The target is a DUF4352 domain-containing protein from Micromonospora.

Target sequence: MRKTTTLALAATALIALGCGAGSTDETSSSGGDSAAKVEEKAAKTGKIGQPARDGKFEFTVKSSKCGVAKVGDSVLGEKAQGQFCLVTINVKNVGKESQMFDGSSQKAYAADGTEYSADTGAAIYANKNAETFLNDINPGNQVTGVVVFDIPKNVKLTKLELHDSPFSGGVTVALS

Starting minibinder: SKKIKKKIKKIKKLLLKYKKKQVKKYKKMLKNPKYGKKKKEIKQLIKEIKKFYRKQMRKYDKIEKKLNQ

Computed backbone of the complex, before any changes:
Amino acid sequence: MRKTTTLALAATALIALGCGAGSTDETSSSGGDSAAKVEEKAAKTGKIGQPARDGKFEFTVKSSKCGVAKVGDSVLGEKAQGQFCLVTINVKNVGKESQMFDGSSQKAYAADGTEYSADTGAAIYANKNAETFLNDINPGNQVTGVVVFDIPKNVKLTKLELHDSPFSGGVTVALS
Amino acid sequence: SKKIKKKIKKIKKLLLKYKKKQVKKYKKMLKNPKYGKKKKEIKQLIKEIKKFYRKQMRKYDKIEKKLNQ
Repeated sequence: MRKTTTLALAATALIALGCGAGSTDETSSSGGDSAAKVEEKAAKTGKIGQPARDGKFEFTVKSSKCGVAKVGDSVLGEKAQGQFCLVTINVKNVGKESQMFDGSSQKAYAADGTEYSADTGAAIYANKNAETFLNDINPGNQVTGVVVFDIPKNVKLTKLELHDSPFSGGVTVALS
Repeated sequence: SKKIKKKIKKIKKLLLKYKKKQVKKYKKMLKNPKYGKKKKEIKQLIKEIKKFYRKQMRKYDKIEKKLNQ
């Protein structure tokens, strides 16, 4: 009865759809998979270069560079335990109040679902001004900076989960 | 050198400001009934911010001691 899944499909089933199986519901604006199913989740999934919104921030991932052994210099810097992945992100405040982008709220995932949290210590040295994400962003303004993940050398990140705050739902951005 | 000490002084100032802002923000959230179900999580966020700050300060103290030798 893989049906819990079927029941989820029948979630269109608040009824009125008339069909037995029900189509997937509704629905977001991105591409689909089964019967033209376009999931709400797809509306929250972005790609590198594509704006994606969570709450009061609009994020655009500019690049992801992995295989980095250290950031900063020999005196003021950090060495990776595994490798650093340096993710360059534009953060735009589309809200009505000043708000700080908190690097510690950002997550990255490997293909097997393993979650990695951002390395806020390393980020100090990966951002040339050190202050890039340590100040508020006023409404309408935007900042581009680097979020750092320290991951095993044999791991590849497949997606990010970006948050405007620790308790927000987040938005997923595919890295591949 | 004097250049590295100047950078450390700047980073210390930025991190103190960051810690104060974030701690103040989360302490204000603790008093807001909207976040009543998240009190433990908010207290943990405050602890992690303070722990991060102390870790960076200890790192800079060690570097400064080496520079004065």

Every structure here is predicted, and each verdict on binding is computed from those structures rather than measured.

## Step 1: K10Y

The binder's K10, in helix 1, grazes the target's N129. Does K10Y improve predicted binding? No, it is a regression from the starting design, which remains the current lead. Tyrosine hydrogen-bonds to the target's E131, but the binder's Q56 loses the target's I124. Positive charge may suit this acidic neighbourhood better.

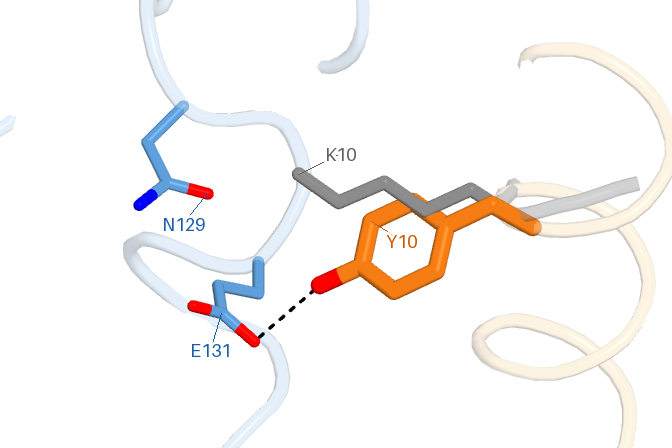
K10Y near the target's N129 and E131, with the old side chain gray, the new one orange and target residues blue. Only one of the repeated predictions is pictured each time, with dashes for its possible hydrogen bonds; the text goes by what most predictions agree on, which may be fewer bonds.

## Step 2: Q56F

In helix 2, Q56 rests against the target's I124. What does Q56F do to predicted affinity? It reduces it. The ring reaches the target's G121 as well as I124, and the binder's K21 picks up the target's M100, so the contacts leave the decline unexplained.

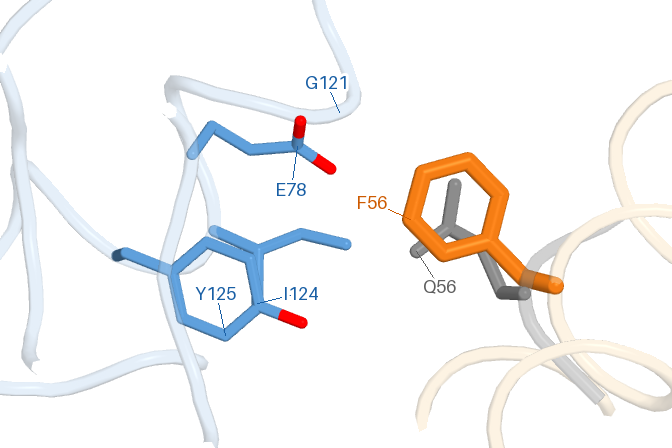
Q56F with the target's E78, G121, I124 and Y125.

## Step 3: I4T

Early in helix 1, I4 lies against the target's V75 and L76. How would we describe the effect of I4T? Neutral: modelled binding is about the same, and the lead keeps isoleucine. Threonine holds L76 and lets V75 go, suggesting that the latter contact matters little.

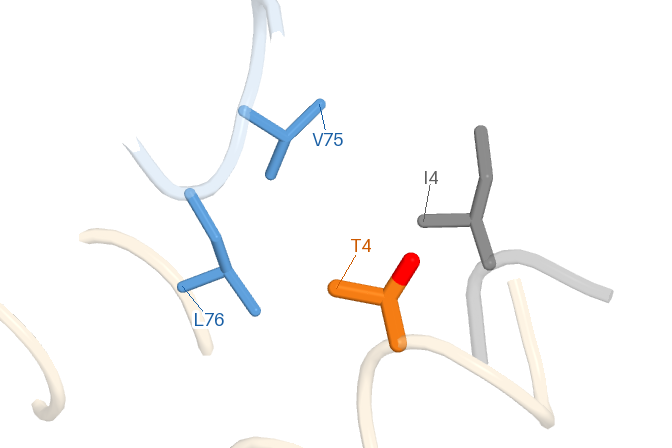
I4T beside the target's V75 and L76.

## Step 4: K38H

From the loop between the helices, K38 leans on the target's F167. Does K38H lower predicted affinity? Yes, sharply. Histidine still meets F167, but the binder's L45 loses that ring and Q56 loses the target's I124. Perhaps lysine's long, flexible chain lets the helices seat better.

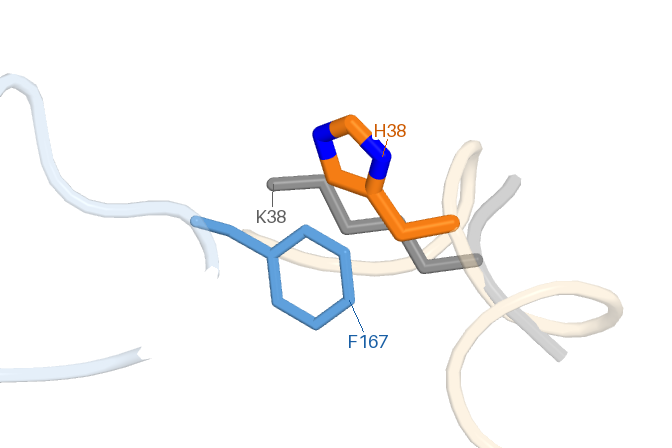
K38H next to the target's F167.

## Step 5: K10L

We return to K10 and its faint contact with the target's N129. After K10L, does computed binding go down? Yes, it does. Leucine finds no steady partner, and the binder's Q56 again leaves the target's I124, although K59 gains a hydrogen bond to the target's Y125. Both replacements remove a positive charge near the target's E131, a plausible shared cause.

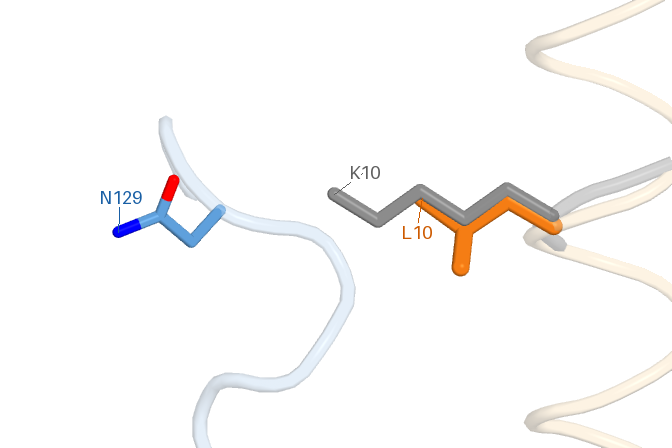
K10L near the target's N129.

## Step 6: Y18R and E41I

Y18, in helix 1, sits on the target's M100 and L134, while E41, in helix 2, touches its F167. Does predicted binding survive Y18R with E41I intact? No, it weakens greatly. Arginine keeps both partners and hydrogen-bonds to the target's backbone at F101, F133 and L134, but isoleucine only skims F167. The pose shifts, and the binder's I4, L45 and Q56 lose contacts. Either mutation could be responsible.

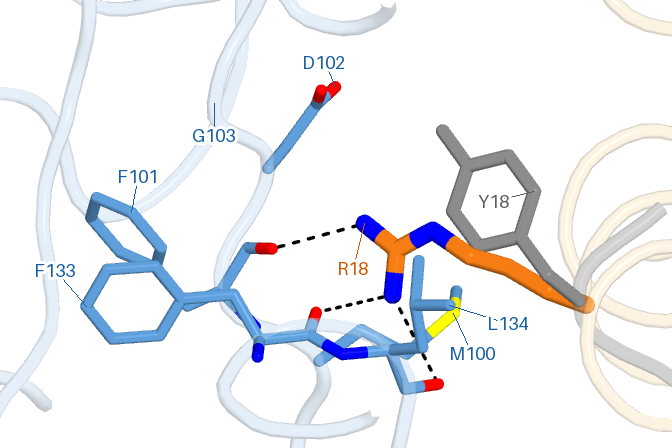
Y18R among the target's M100, F101, D102, G103, F133 and L134.

## Step 7: Y26L

Y26, in helix 1, presses on the target's P166. Is Y26L an improvement in the model? No, a large regression. Leucine makes no lasting contact with the target, and the binder's Q56 loses its contact too, though K59 gains a hydrogen bond. Aromatic rings stack well on proline, and leucine probably lacks the reach and the flat face.

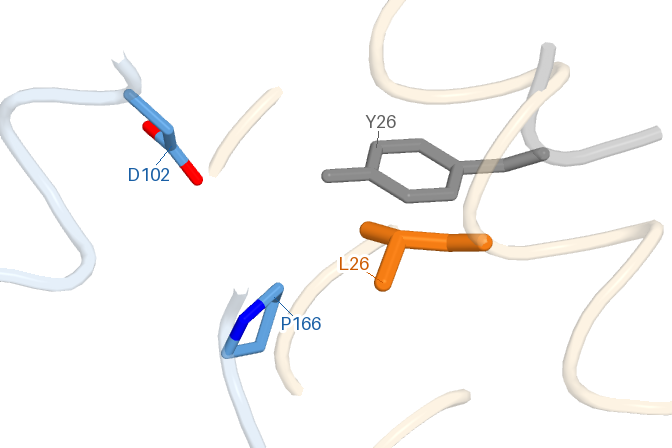
Y26L with the target's D102 and P166.

## Step 8: Y18V and F52L

Y18 covers the target's M100 and L134, and F52, in helix 2, lies over its T120 and G121. What do Y18V and F52L together do to expected affinity? They cut it severely. No reliable pose emerges, so new contacts cannot be read. Losing both rings may leave too little surface against the target, but we cannot divide the blame.

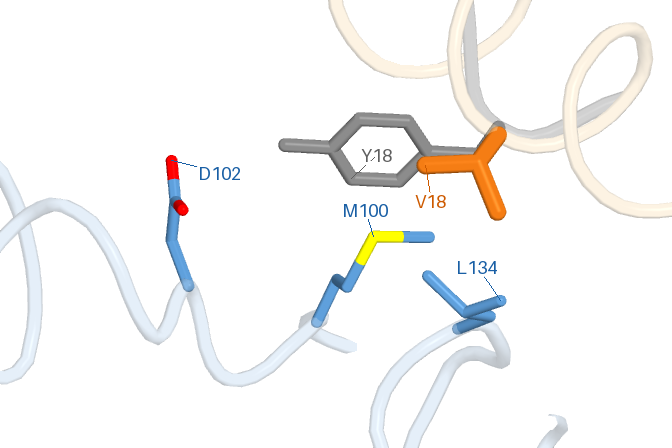
Y18V, with the variant laid onto the earlier design's pose, near the target's M100, D102 and L134.

## Step 9: L15A

L15, midway along helix 1, meets the target's I124. What is the effect of L15A on modelled binding? Strongly unfavourable. The binder no longer has a confident placement. Alanine's lone methyl group presumably leaves a gap where leucine buried a hydrophobic surface.

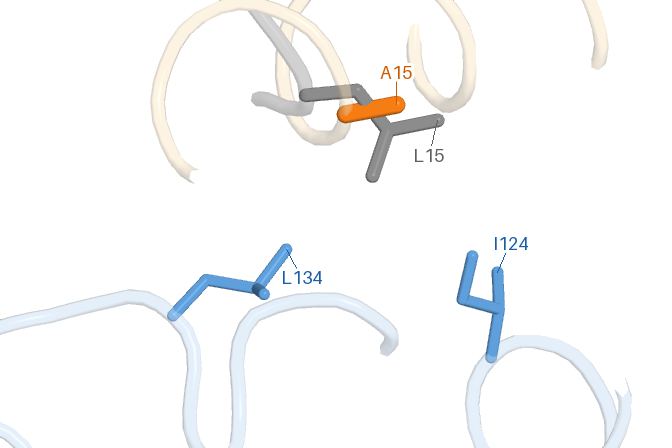
L15A with the target's I124 and L134.

## Step 10: Y18F and Q22T

Y18 touches the target's M100 and L134, and Q22, a turn further along, shares M100. Do Y18F and Q22T reduce predicted affinity? No, they leave it about level, and neither is carried forward. Phenylalanine keeps both partners, while threonine just brushes M100. The binder's K21 and Y35 gain the target's M100 and F167, respectively. The hydroxyl of Y18 seems dispensable, at least in this pairing.

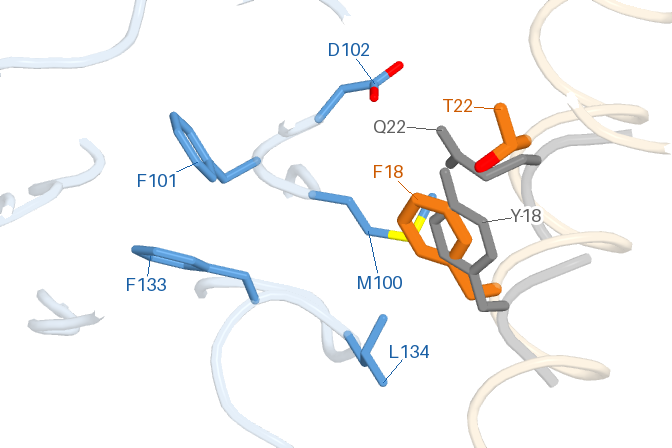
Y18F and Q22T with the target's M100, F101, D102, F133 and L134.

## Step 11: L15M and E41R

L15 rests on the target's I124, and E41 on its F167. After L15M and E41R, does computed binding fall? Yes, a long way. Both new side chains keep those partners, so the contacts offer no explanation. The reversed charge or the loss of leucine's branched shape could each matter.

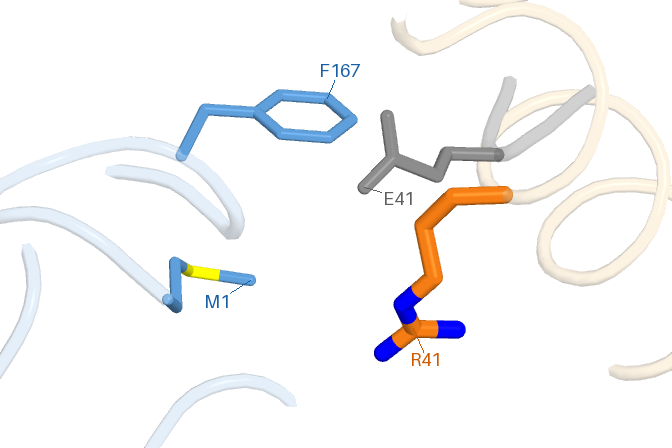
E41R with the target's M1 and F167.

## Step 12: E41V

Now E41, the neighbour of the target's F167, changes alone. Does predicted binding come through E41V intact? No, it weakens greatly. Valine still touches F167, so the contacts again fall short of a reason. Every variant lacking E41 has fared badly, and glutamate may help stabilise this lysine-rich binder through its negative charge.

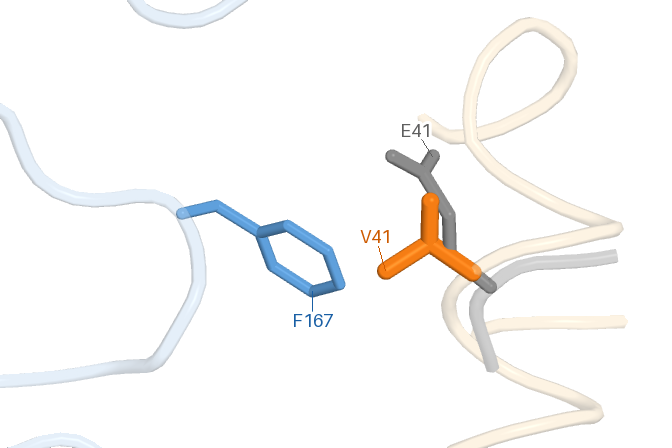
E41V beside the target's F167.

## Step 13: Y18H and I49H

Y18 lies on the target's M100 and L134, whereas I49, in helix 2, has no steady target partner. Do Y18H and I49H improve predicted binding? Yes, and this variant becomes the current lead. H18 keeps both partners, and H49 lightly touches the target's D102 and S104. The binder's I11, K21 and Y60 add packing against the target's A130, M100 and Y125, respectively. Histidine may preserve ring packing at 18 and suit the polar surface opposite 49, but neither mutation is tested alone.

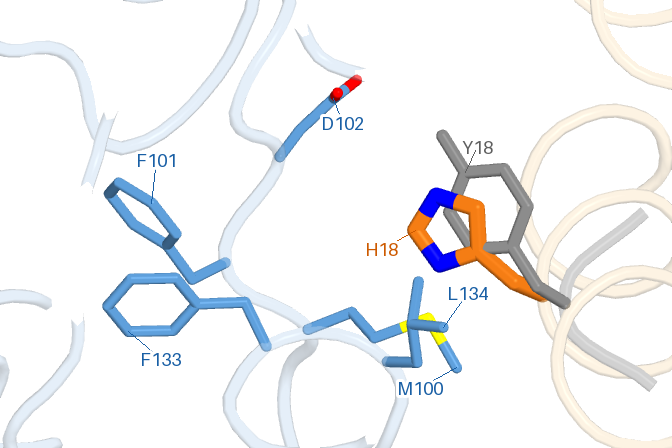
Y18H with the target's M100, F101, D102, F133 and L134.

## Step 14: Q22A

In the current lead, Q22 hydrogen-bonds to the target's D102. What does Q22A do to predicted affinity? It raises it, and the mutation joins both histidines in the lead. Alanine settles against the target's M100, as does the binder's K25, while K21 trades M100 for the target's D136. A small, helix-favouring residue may allow a fit worth more than the lost hydrogen bond.

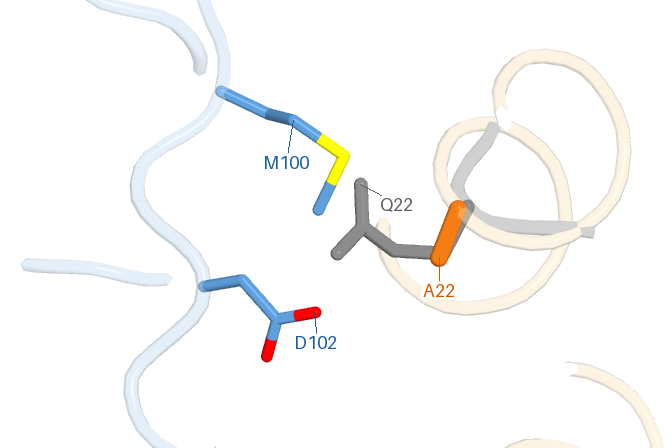
Q22A near the target's M100 and D102.

## Step 15: K17L and Q56V

K17, in helix 1, grazes the target's N135, and Q56 lies against its I124. How do K17L and Q56V affect modelled binding? Unfavourably, so the lead stands. Leucine has no steady contact, valine hardly reaches I124, and the binder's K59 loses its hydrogen bond to the target's Y125. Since Q56F also fell short, glutamine's length and polarity may fit best here, though K17L could contribute.

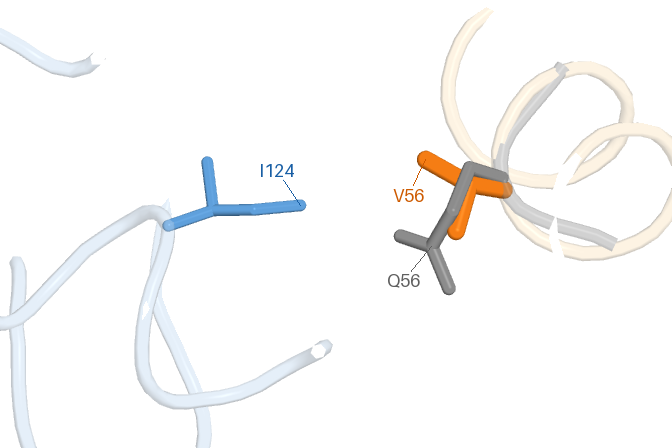
Q56V, with the old binder laid onto the new pose, beside the target's I124.

## What the target wants

The overall best design carries Y18H, Q22A and I49H, and is predicted to bind better than the start, with a confidently modelled interface.

Final sequence: SKKIKKKIKKIKKLLLKHKKKAVKKYKKMLKNPKYGKKKKEIKQLIKEHKKFYRKQMRKYDKIEKKLNQ

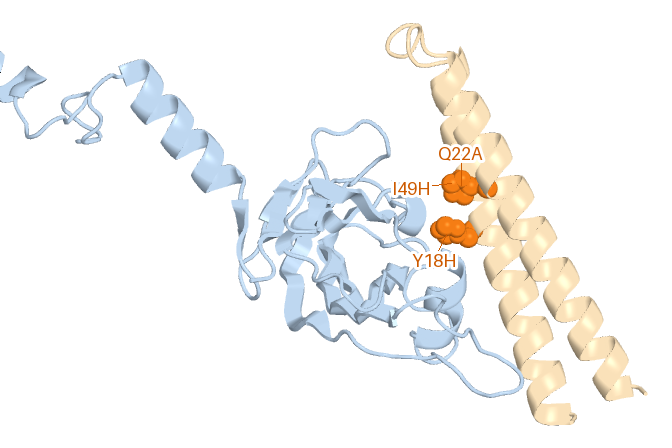
The whole final complex, with the target pale blue, the binder pale orange and side chains that differ from the start as orange spheres.

The predictions favor hydrophobic cover for the target's I124 and L134, notably from the binder's L15, and a ring at binder position 26 against the target's P166. The target's F167 is surrounded by the binder's M29, Y35, K38, E41, I42 and L45, of which K38 and E41 look best left alone. At the other end, the binder's I4, K7, I8 and Y60 cover the target's L76, with threonine tolerated at 4.

Opposite the target's M100, the models favor a small side chain at binder position 22 and, on evidence from paired mutations, a ring at 18. Polar partners suit the acidic residues: the binder's K10, K21 and K59 form salt bridges with the target's E131, D136 and E78, respectively, while Y26 and H49 hydrogen-bond to its D102.

The predictions argue against shrinking L15 or Y26, shrinking the rings at 18 and 52 together, or putting hydrophobic residues in place of K10, E41 or Q56. An added contact alone is no assurance of better predicted binding.